# Fitting a helical minibinder to the loops of a PAAR domain

The target is a PAAR domain-containing protein from Aquitalea: MSRYAIRQHDSLTGGGEVLDVIPDGPVVEGIGLSFVGGKAKCFRCGQVGTIVADGPRGSVGGLNGYTVALNNDLVMCHCPVPPRLLHSSTAWQVD

The starting design is a 68-residue minibinder: QQQEVEEILEEMEKLLKKFKFKNKKGKKFAKFVRRNIERARRKGQSKRELQQHFQLYVQQMRQLAQQA

The two are predicted to dock like this:
């Protein structure tokens, strides 16, 4: 089962924007990949939250130690139910 | 298997030798890939994960070469 990578500027459920990218890392369709532990702005509560992994993934070592953020990962902001990341590209995915 | 992982890492090293960039953007990406090779040898990394990364690195090296 494959999951799609999250890139900078991807949205959140309820609105939002992924802010962080892997430093000097690869891009997908011209936009850098984000990572678990990176920041995303939640428009629902107004807070900048932290991306937290949710669900199974095949990543053990990551891209130079960064775990790529995937669709449906969580953002730990101040919302009672954490929003989830929404991918915009299907060009690259991980198992 | 560790042998299969080392084979992929060697292919990544060949990629770094094939693409020698003069511009800062390409040099930074080559350094990123080199750091990944070093980390994978030191801490280990699965064959499947490295294969996915290698595909992405090849695509990006080619794109950077077109822009140079």
């Amino acid at each position: 089962m494959s999951r799609y990578a999250i890139r900078q500027h991807d949205s959140l459920t309820g609105g939002g924007e992924v802010l962080d990218v892997i430093p000097d890392g690869p891009v997908v369709e011209g936009i850098g990949l984000s990572f678990v532990g990176g920041k995303a702005k939640c428009f629902r509560c107004g807070q900048v939250g932290t991306i937290v992994a949710d669900g199974p993934r095949g990543s053990v070592g990551g891209l130079n130690g960064y775990t790529v953020a995937l669709n449906n990962d969580l953002v730990m902001c101040h919302c009672p139910v954490p929003p989830r990341l929404l991918h915009s590209s299907t060009a690259w995915q991980v198992d | 298997q560790q042998q299969e992982v080392e084979e992929i890492l060697e292919e990544m090293e060949k990629l770094l030798k094939k693409f020698k960039f003069k511009n800062k953007k390409g040099k930074k990406f080559a350094k990123f890939v080199r750091r990944n090779i070093e980390r994978a040898r030191r801490k280990g990394q699965s064959k499947r994960e490295l294969q996915q990364h290698f595909q992405l690195y090849v695509q990006q090296m080619r794109q950077l070469a077109q822009q140079a």

The binder's second and third helices lie against three stretches of target loop: Ile22 to Val27, the glycine-rich Ser59 to Gly65, and Trp92 to Asp95. All structures and outcomes here are computed predictions, with nothing measured in the lab. Each mutant is made from the working design, the best so far, and compared with it.

## Around the target's glycine-rich loop

The first mutant combines R35N and E49Q. Binder Arg35 grazes target Asn64, while binder Glu49 hydrogen-bonds to target Ser59 and the backbone of Val60 to Gly62. The modelled interface improves, and both mutations are kept. Binder Asn35 remains marginal, but Gln49 shifts to target Gly58 and Asp95, bonding to the latter's backbone. Removing a negative charge near that aspartate may help, though neither mutation is tested alone.

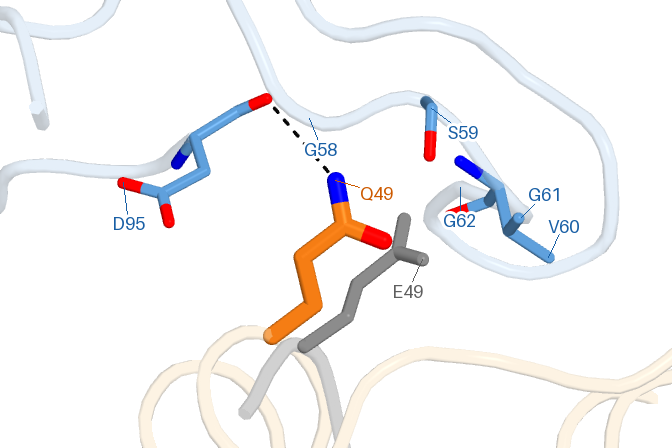
E49Q near target Gly58 to Gly62 and Asp95, with the old side chain gray, the new one orange and the target's residues blue. Each close-up shows one of several predicted models, with close polar atoms joined by dashes; the text counts only contacts that most of the models share.

Next come R39E, K43L and Y57E. Binder Arg39 rests on target Asn64 and Gly65, Tyr57 touches target Leu63, and binder Lys43 has no steady partner. The modelled interface deteriorates sharply, leaving no reliable placement. A glutamate against nonpolar target Leu63 is one plausible cause.

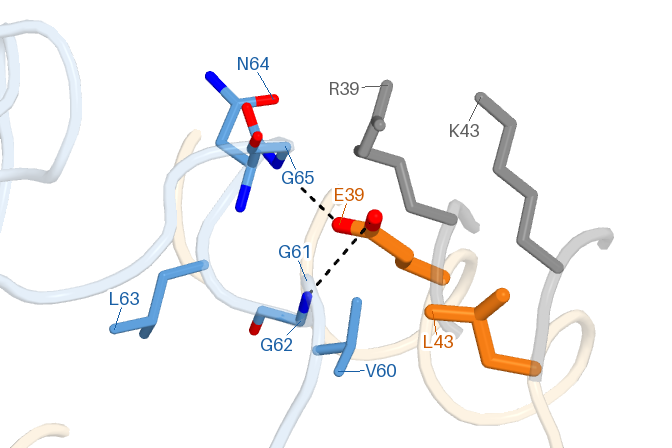
R39E and K43L beside target Val60 to Gly65.

F32I and R48E alter two separate contacts. Binder Phe32 spans target Ile22, Asp24 to Pro26, Leu63 and Asn64, and binder Arg48 forms a salt bridge with target Asp95. The modelled interface deteriorates so far that the pose is uncertain. Isoleucine probably cannot cover both loops as the ring does, and glutamate would repel the aspartate.

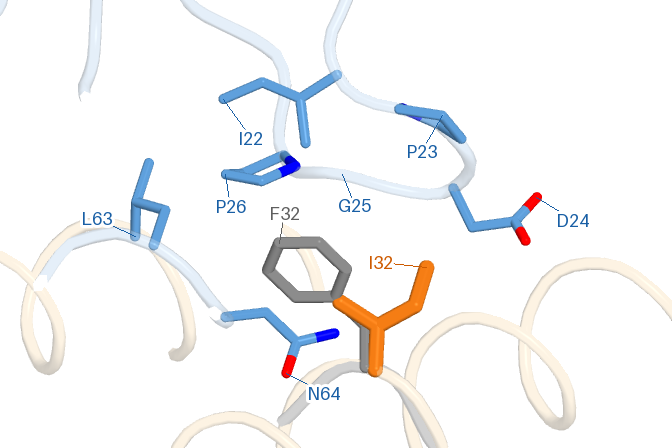
F32I, overlaid on the working design's pose, with target Ile22 to Pro26, Leu63 and Asn64.

## Along the target's Pro26 and Trp92

Q52S, Q55R and L56Y all fall on the third helix. Binder Gln52 bonds to target Trp92 and Asp95, Gln55 skims that tryptophan, and binder Leu56 sits against target Pro26, Val28 and Trp92. A large deterioration of the modelled interface follows, with no dependable pose. Tyrosine may fit the leucine's space poorly, and serine may be too short to replace the glutamine.

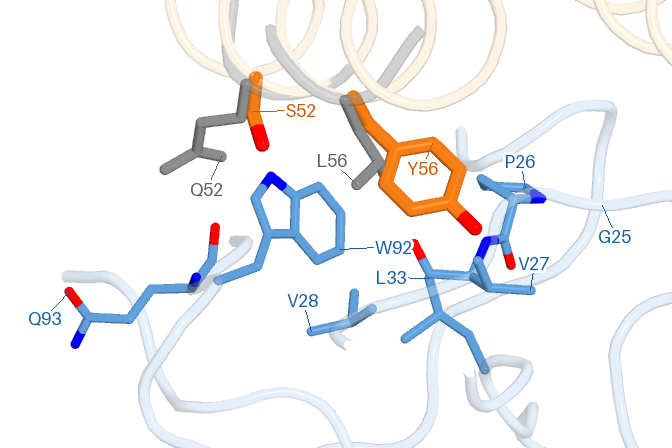
L56Y and Q52S, overlaid on the working design's pose, near target Pro26, Val28, Leu33 and Trp92.

Y57F removes a hydroxyl from the ring touching target Leu63. With it comes Q60E, at a glutamine that lies on target Pro26 and bonds to the Val27 backbone. The modelled interface deteriorates badly, and the binder is no longer placed with confidence. Glutamate cannot donate a hydrogen bond to a backbone carbonyl, which could matter here.

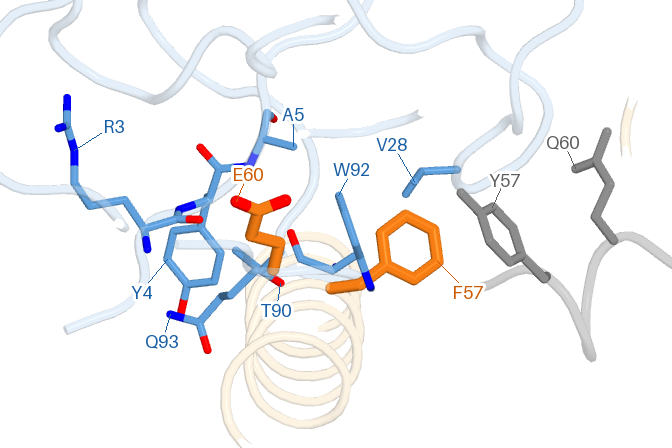
Y57F and Q60E, overlaid on the working design's pose, with target Arg3 to Ala5, Val28 and Trp92.

Another mutant carries E11K, K28R and Q60S. Binder Glu11 has no lasting contact, Lys28 leans on target Asp24, and binder Gln60 meets target Pro26 and Val27. This time the modelled interface improves, and all three enter the working design. Binder Arg28 stays on target Asp24, Ser60 keeps the glutamine's packing and backbone bond, and Lys11 remains out of contact. A small hydroxyl apparently suffices at position 60, but the gain belongs to the set.

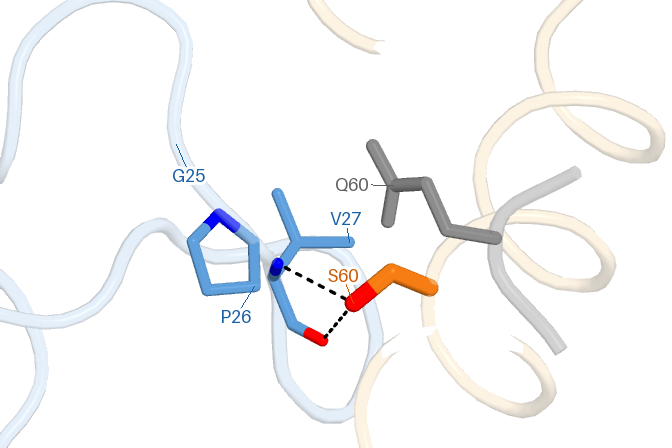
Q60S beside target Gly25, Pro26 and Val27.

## From the target's Asn64 to its Ala91

K14Q is paired with N36D. Binder Lys14 makes no steady contact, and Asn36 hydrogen-bonds to target Asn64. The modelled interface improves again, so both are carried forward. Binder Asp36 packs against target Asn64 and bonds to its backbone, while binder Leu56 gains contact with target Leu63. A carboxylate is a good acceptor for a backbone NH, which may explain the gain, although the non-contacting Gln14 could contribute.

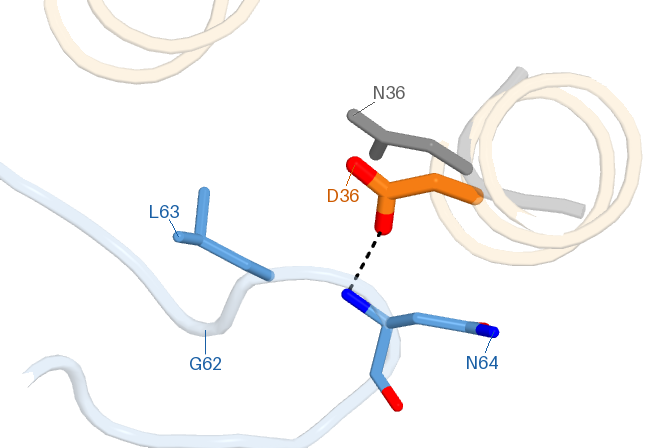
N36D beside target Gly62, Leu63 and Asn64.

Q49S, L56F and S60F follow. Binder Gln49 now rests on target Gly61, Leu56 nestles among target Pro26, Leu33, Leu63 and Trp92, and binder Ser60 bonds to target Val27. The modelled interface deteriorates greatly and no credible pose remains. Two new rings may crowd target Pro26, and phenylalanine lacks serine's bonding hydroxyl.

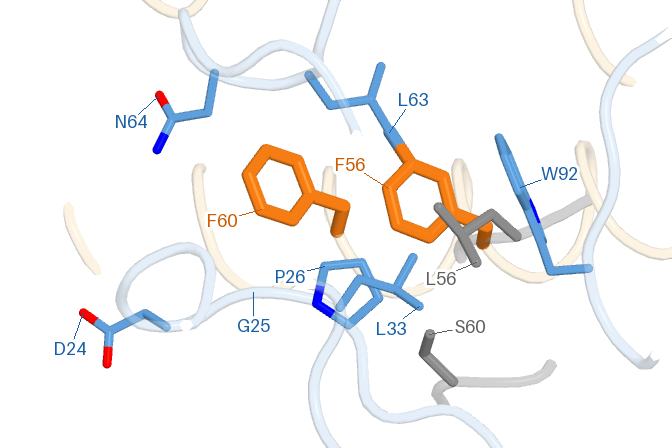
L56F and S60F near target Pro26, Leu33, Leu63 and Trp92.

R39Q, R48E and S60Q replace binder residues that meet target Asn64 and Gly65, Ser59 and Asp95, and Pro26 and Val27, respectively. The modelled interface deteriorates steeply. Binder Gln39 bonds to the same loop and Gln60 keeps the serine's contacts, but Glu48 only brushes target Ser59. The lost salt bridge to target Asp95 is the likeliest cause, since both mutants containing R48E fare poorly.

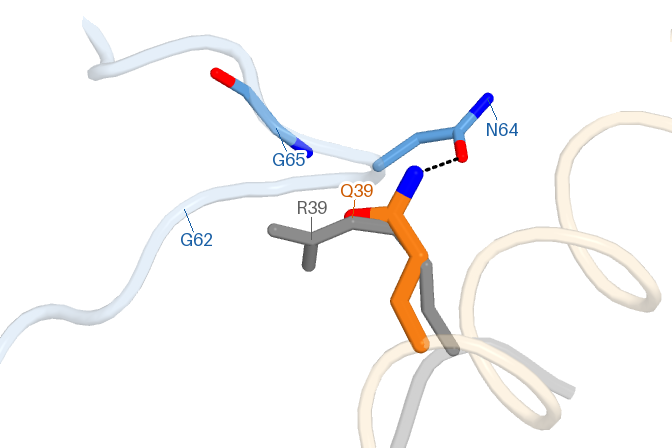
R39Q beside target Gly62, Asn64 and Gly65.

H53S and Q59L change a histidine that touches target Leu63 and a glutamine bonded to the backbone of target Ala91. The modelled interface holds about level, and the working design stays as it is. Both new side chains make only glancing contact, while binder Asp36 gains a bond to the backbone of target Leu63. The old contacts may be dispensable, or their loss may be offset.

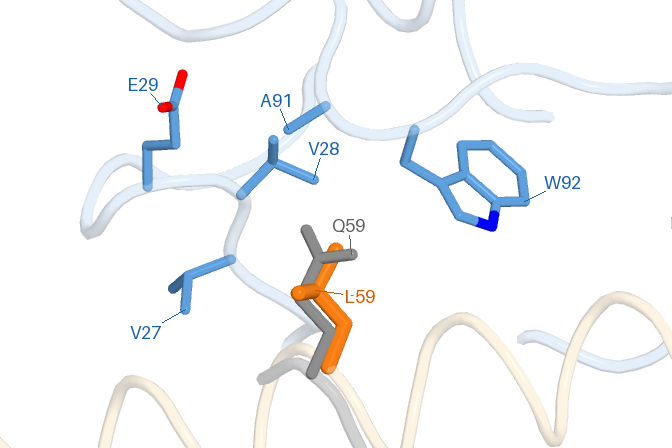
Q59L near target Val27 to Glu29, Ala91 and Trp92.

## The nonpolar patch and its rim

F32I returns alongside L56N and Q67E. Binder Phe32 and Leu56 both touch target Pro26 and Leu63, whereas binder Gln67 just reaches target Gly30. The modelled interface deteriorates severely, with no trustworthy pose. Shrinking one nonpolar side chain and making the other polar probably leaves this patch poorly covered.

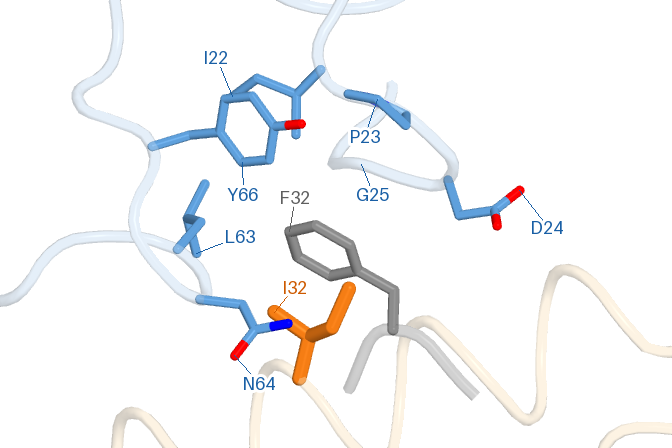
F32I near target Ile22 to Gly25, Leu63, Asn64 and Tyr66.

N35E and L56F combine a position at the fringe of target Asn64 with the leucine beside target Pro26 and Trp92. Here too the modelled interface deteriorates heavily, and the placement is in doubt. Because binder Asn35 contributes so little contact, suspicion falls on the rigid ring at 56, though the added charge is not cleared.

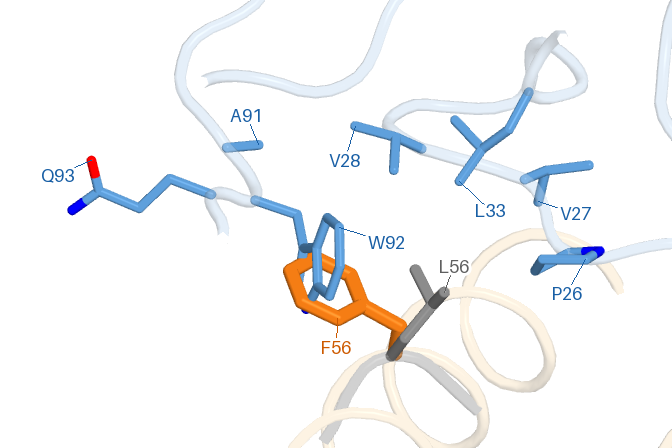
L56F, overlaid on the working design's pose, near target Pro26, Leu33 and Trp92.

Q49Y changes the residue on target Gly61, and L56I swaps the leucine in the nonpolar patch for its isomer. The modelled interface deteriorates by a wide margin. Binder Tyr49 adds a bond to the backbone of target Gly62, but Ile56 misses target Leu33, and binder Gln52 and Gln59 lose their backbone bonds. Side-chain shape may matter at 56 as much as hydrophobicity, although the tyrosine could share the blame.

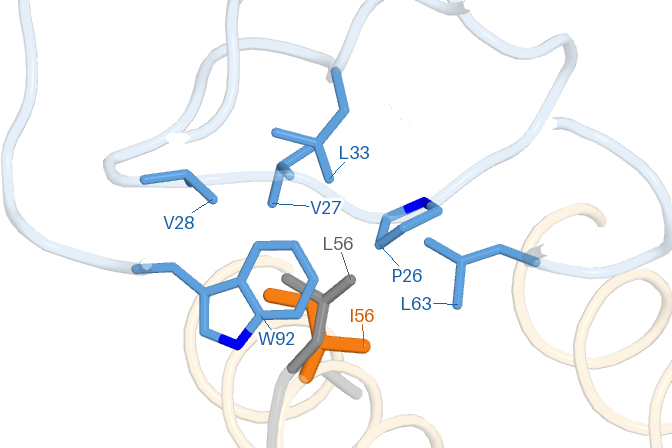
L56I among target Pro26, Leu33, Leu63 and Trp92.

F19K alters a binder loop residue with no steady contact, while R28K and D36N restore the original residues facing target Asp24 and Asn64. The modelled interface deteriorates, though less drastically. Binder Lys28 still meets target Asp24, and Asn36 bonds to target Asn64 but no longer packs against it. This fits a preference for aspartate at 36, but losing Phe19 could also disturb the binder's own fold.

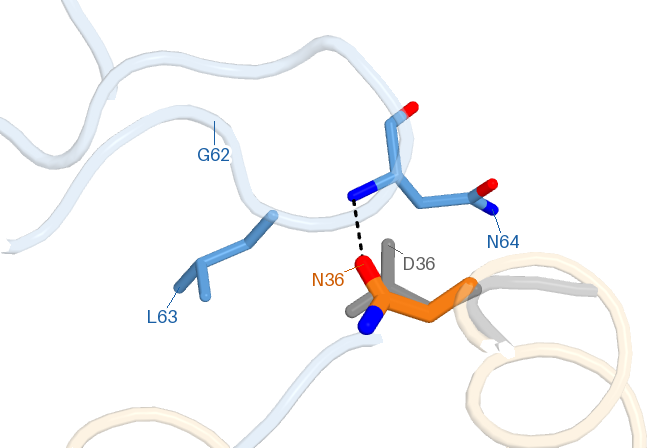
D36N beside target Gly62, Leu63 and Asn64.

K25R and L56W enlarge a lysine that grazes target Gly30 and the leucine enclosed by target Pro26, Leu33, Leu63 and Trp92. The result is a strong deterioration of the modelled interface. Binder Arg25 gains a bond to the backbone of target Gly25, while Trp56 trades target Pro26 and Leu33 for Val60 and Val94. The indole seems too large for the leucine's seat.

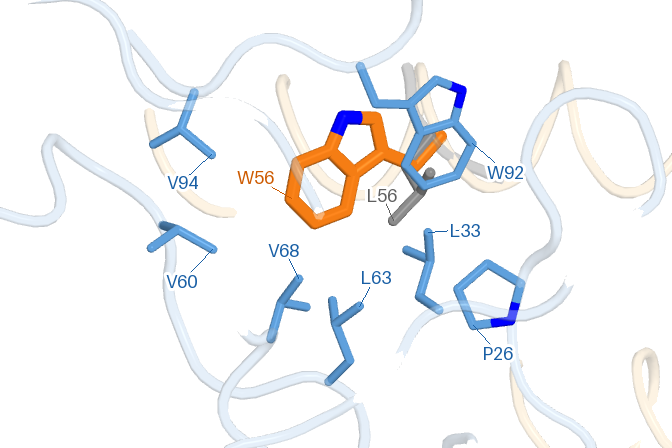
L56W among target Pro26, Leu33, Val60, Leu63, Trp92 and Val94.

F29W and Q59Y replace the ring lying on target Gly25 and Pro26 and the glutamine bonded to target Ala91. The modelled interface deteriorates substantially. Binder Trp29 only skims its loop, and Tyr59 leans on target Val28 without the old bond. Since the mutant with Leu59 held level without that bond, poor ring fit at either position is the likelier explanation.

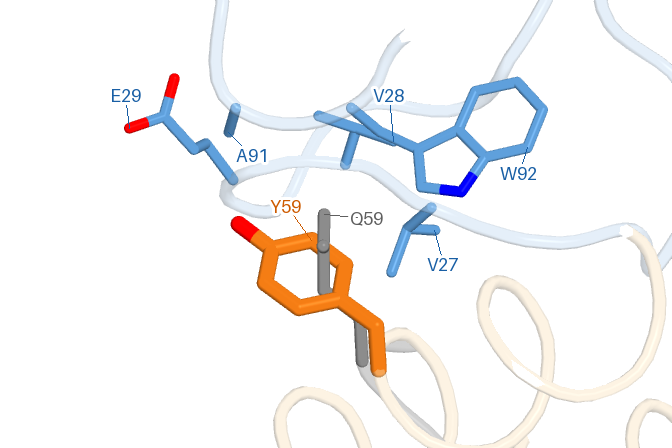
Q59Y near target Val27 to Glu29, Ala91 and Trp92.

## What the target asks of a binder

The best design carries E11K, K14Q, K28R, R35N, N36D, E49Q and Q60S. Its modelled interface is confidently predicted and greatly improved over the start: QQQEVEEILEKMEQLLKKFKFKNKKGKRFAKFVRNDIERARRKGQSKRQLQQHFQLYVQSMRQLAQQA

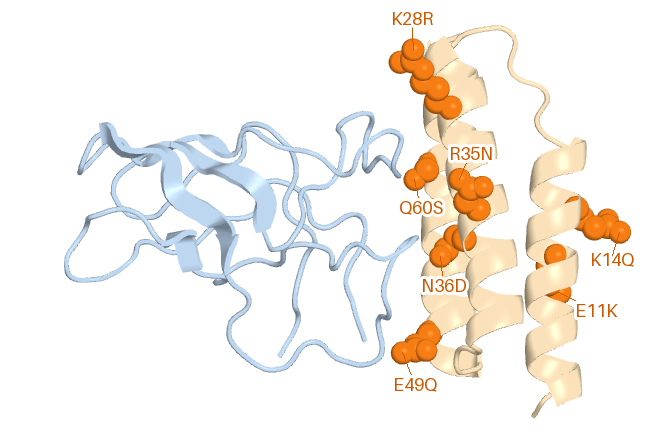
The final complex, with the target pale blue, the binder pale orange and the side chains that differ from the start as orange spheres.

Because every mutant combines mutations, these preferences are inferences. The predictions favor a closely fitted nonpolar center: binder Phe29 and Phe32 on the target's Gly25 and Pro26, Tyr57 on target Pro26 and Leu63, and Leu56 between those two and target Leu33 and Trp92. Every mutant replacing that leucine fares far worse, whether the substitute is aromatic, polar or isoleucine.

Around this center, the predictions favor binder Arg48 opposite target Asp95, with neutral glutamines at 49 and 52. They also favor binder Arg28 by target Asp24, Asp36 and Arg39 at target Asn64, and a small hydrogen-bonding Ser60 against target Val27. Binder positions 53 and 59 appear to allow some change. They disfavor acidic residues at binder positions 48, 57 and 60, a smaller side chain at 32, and extra bulk at 29, 56 or 60.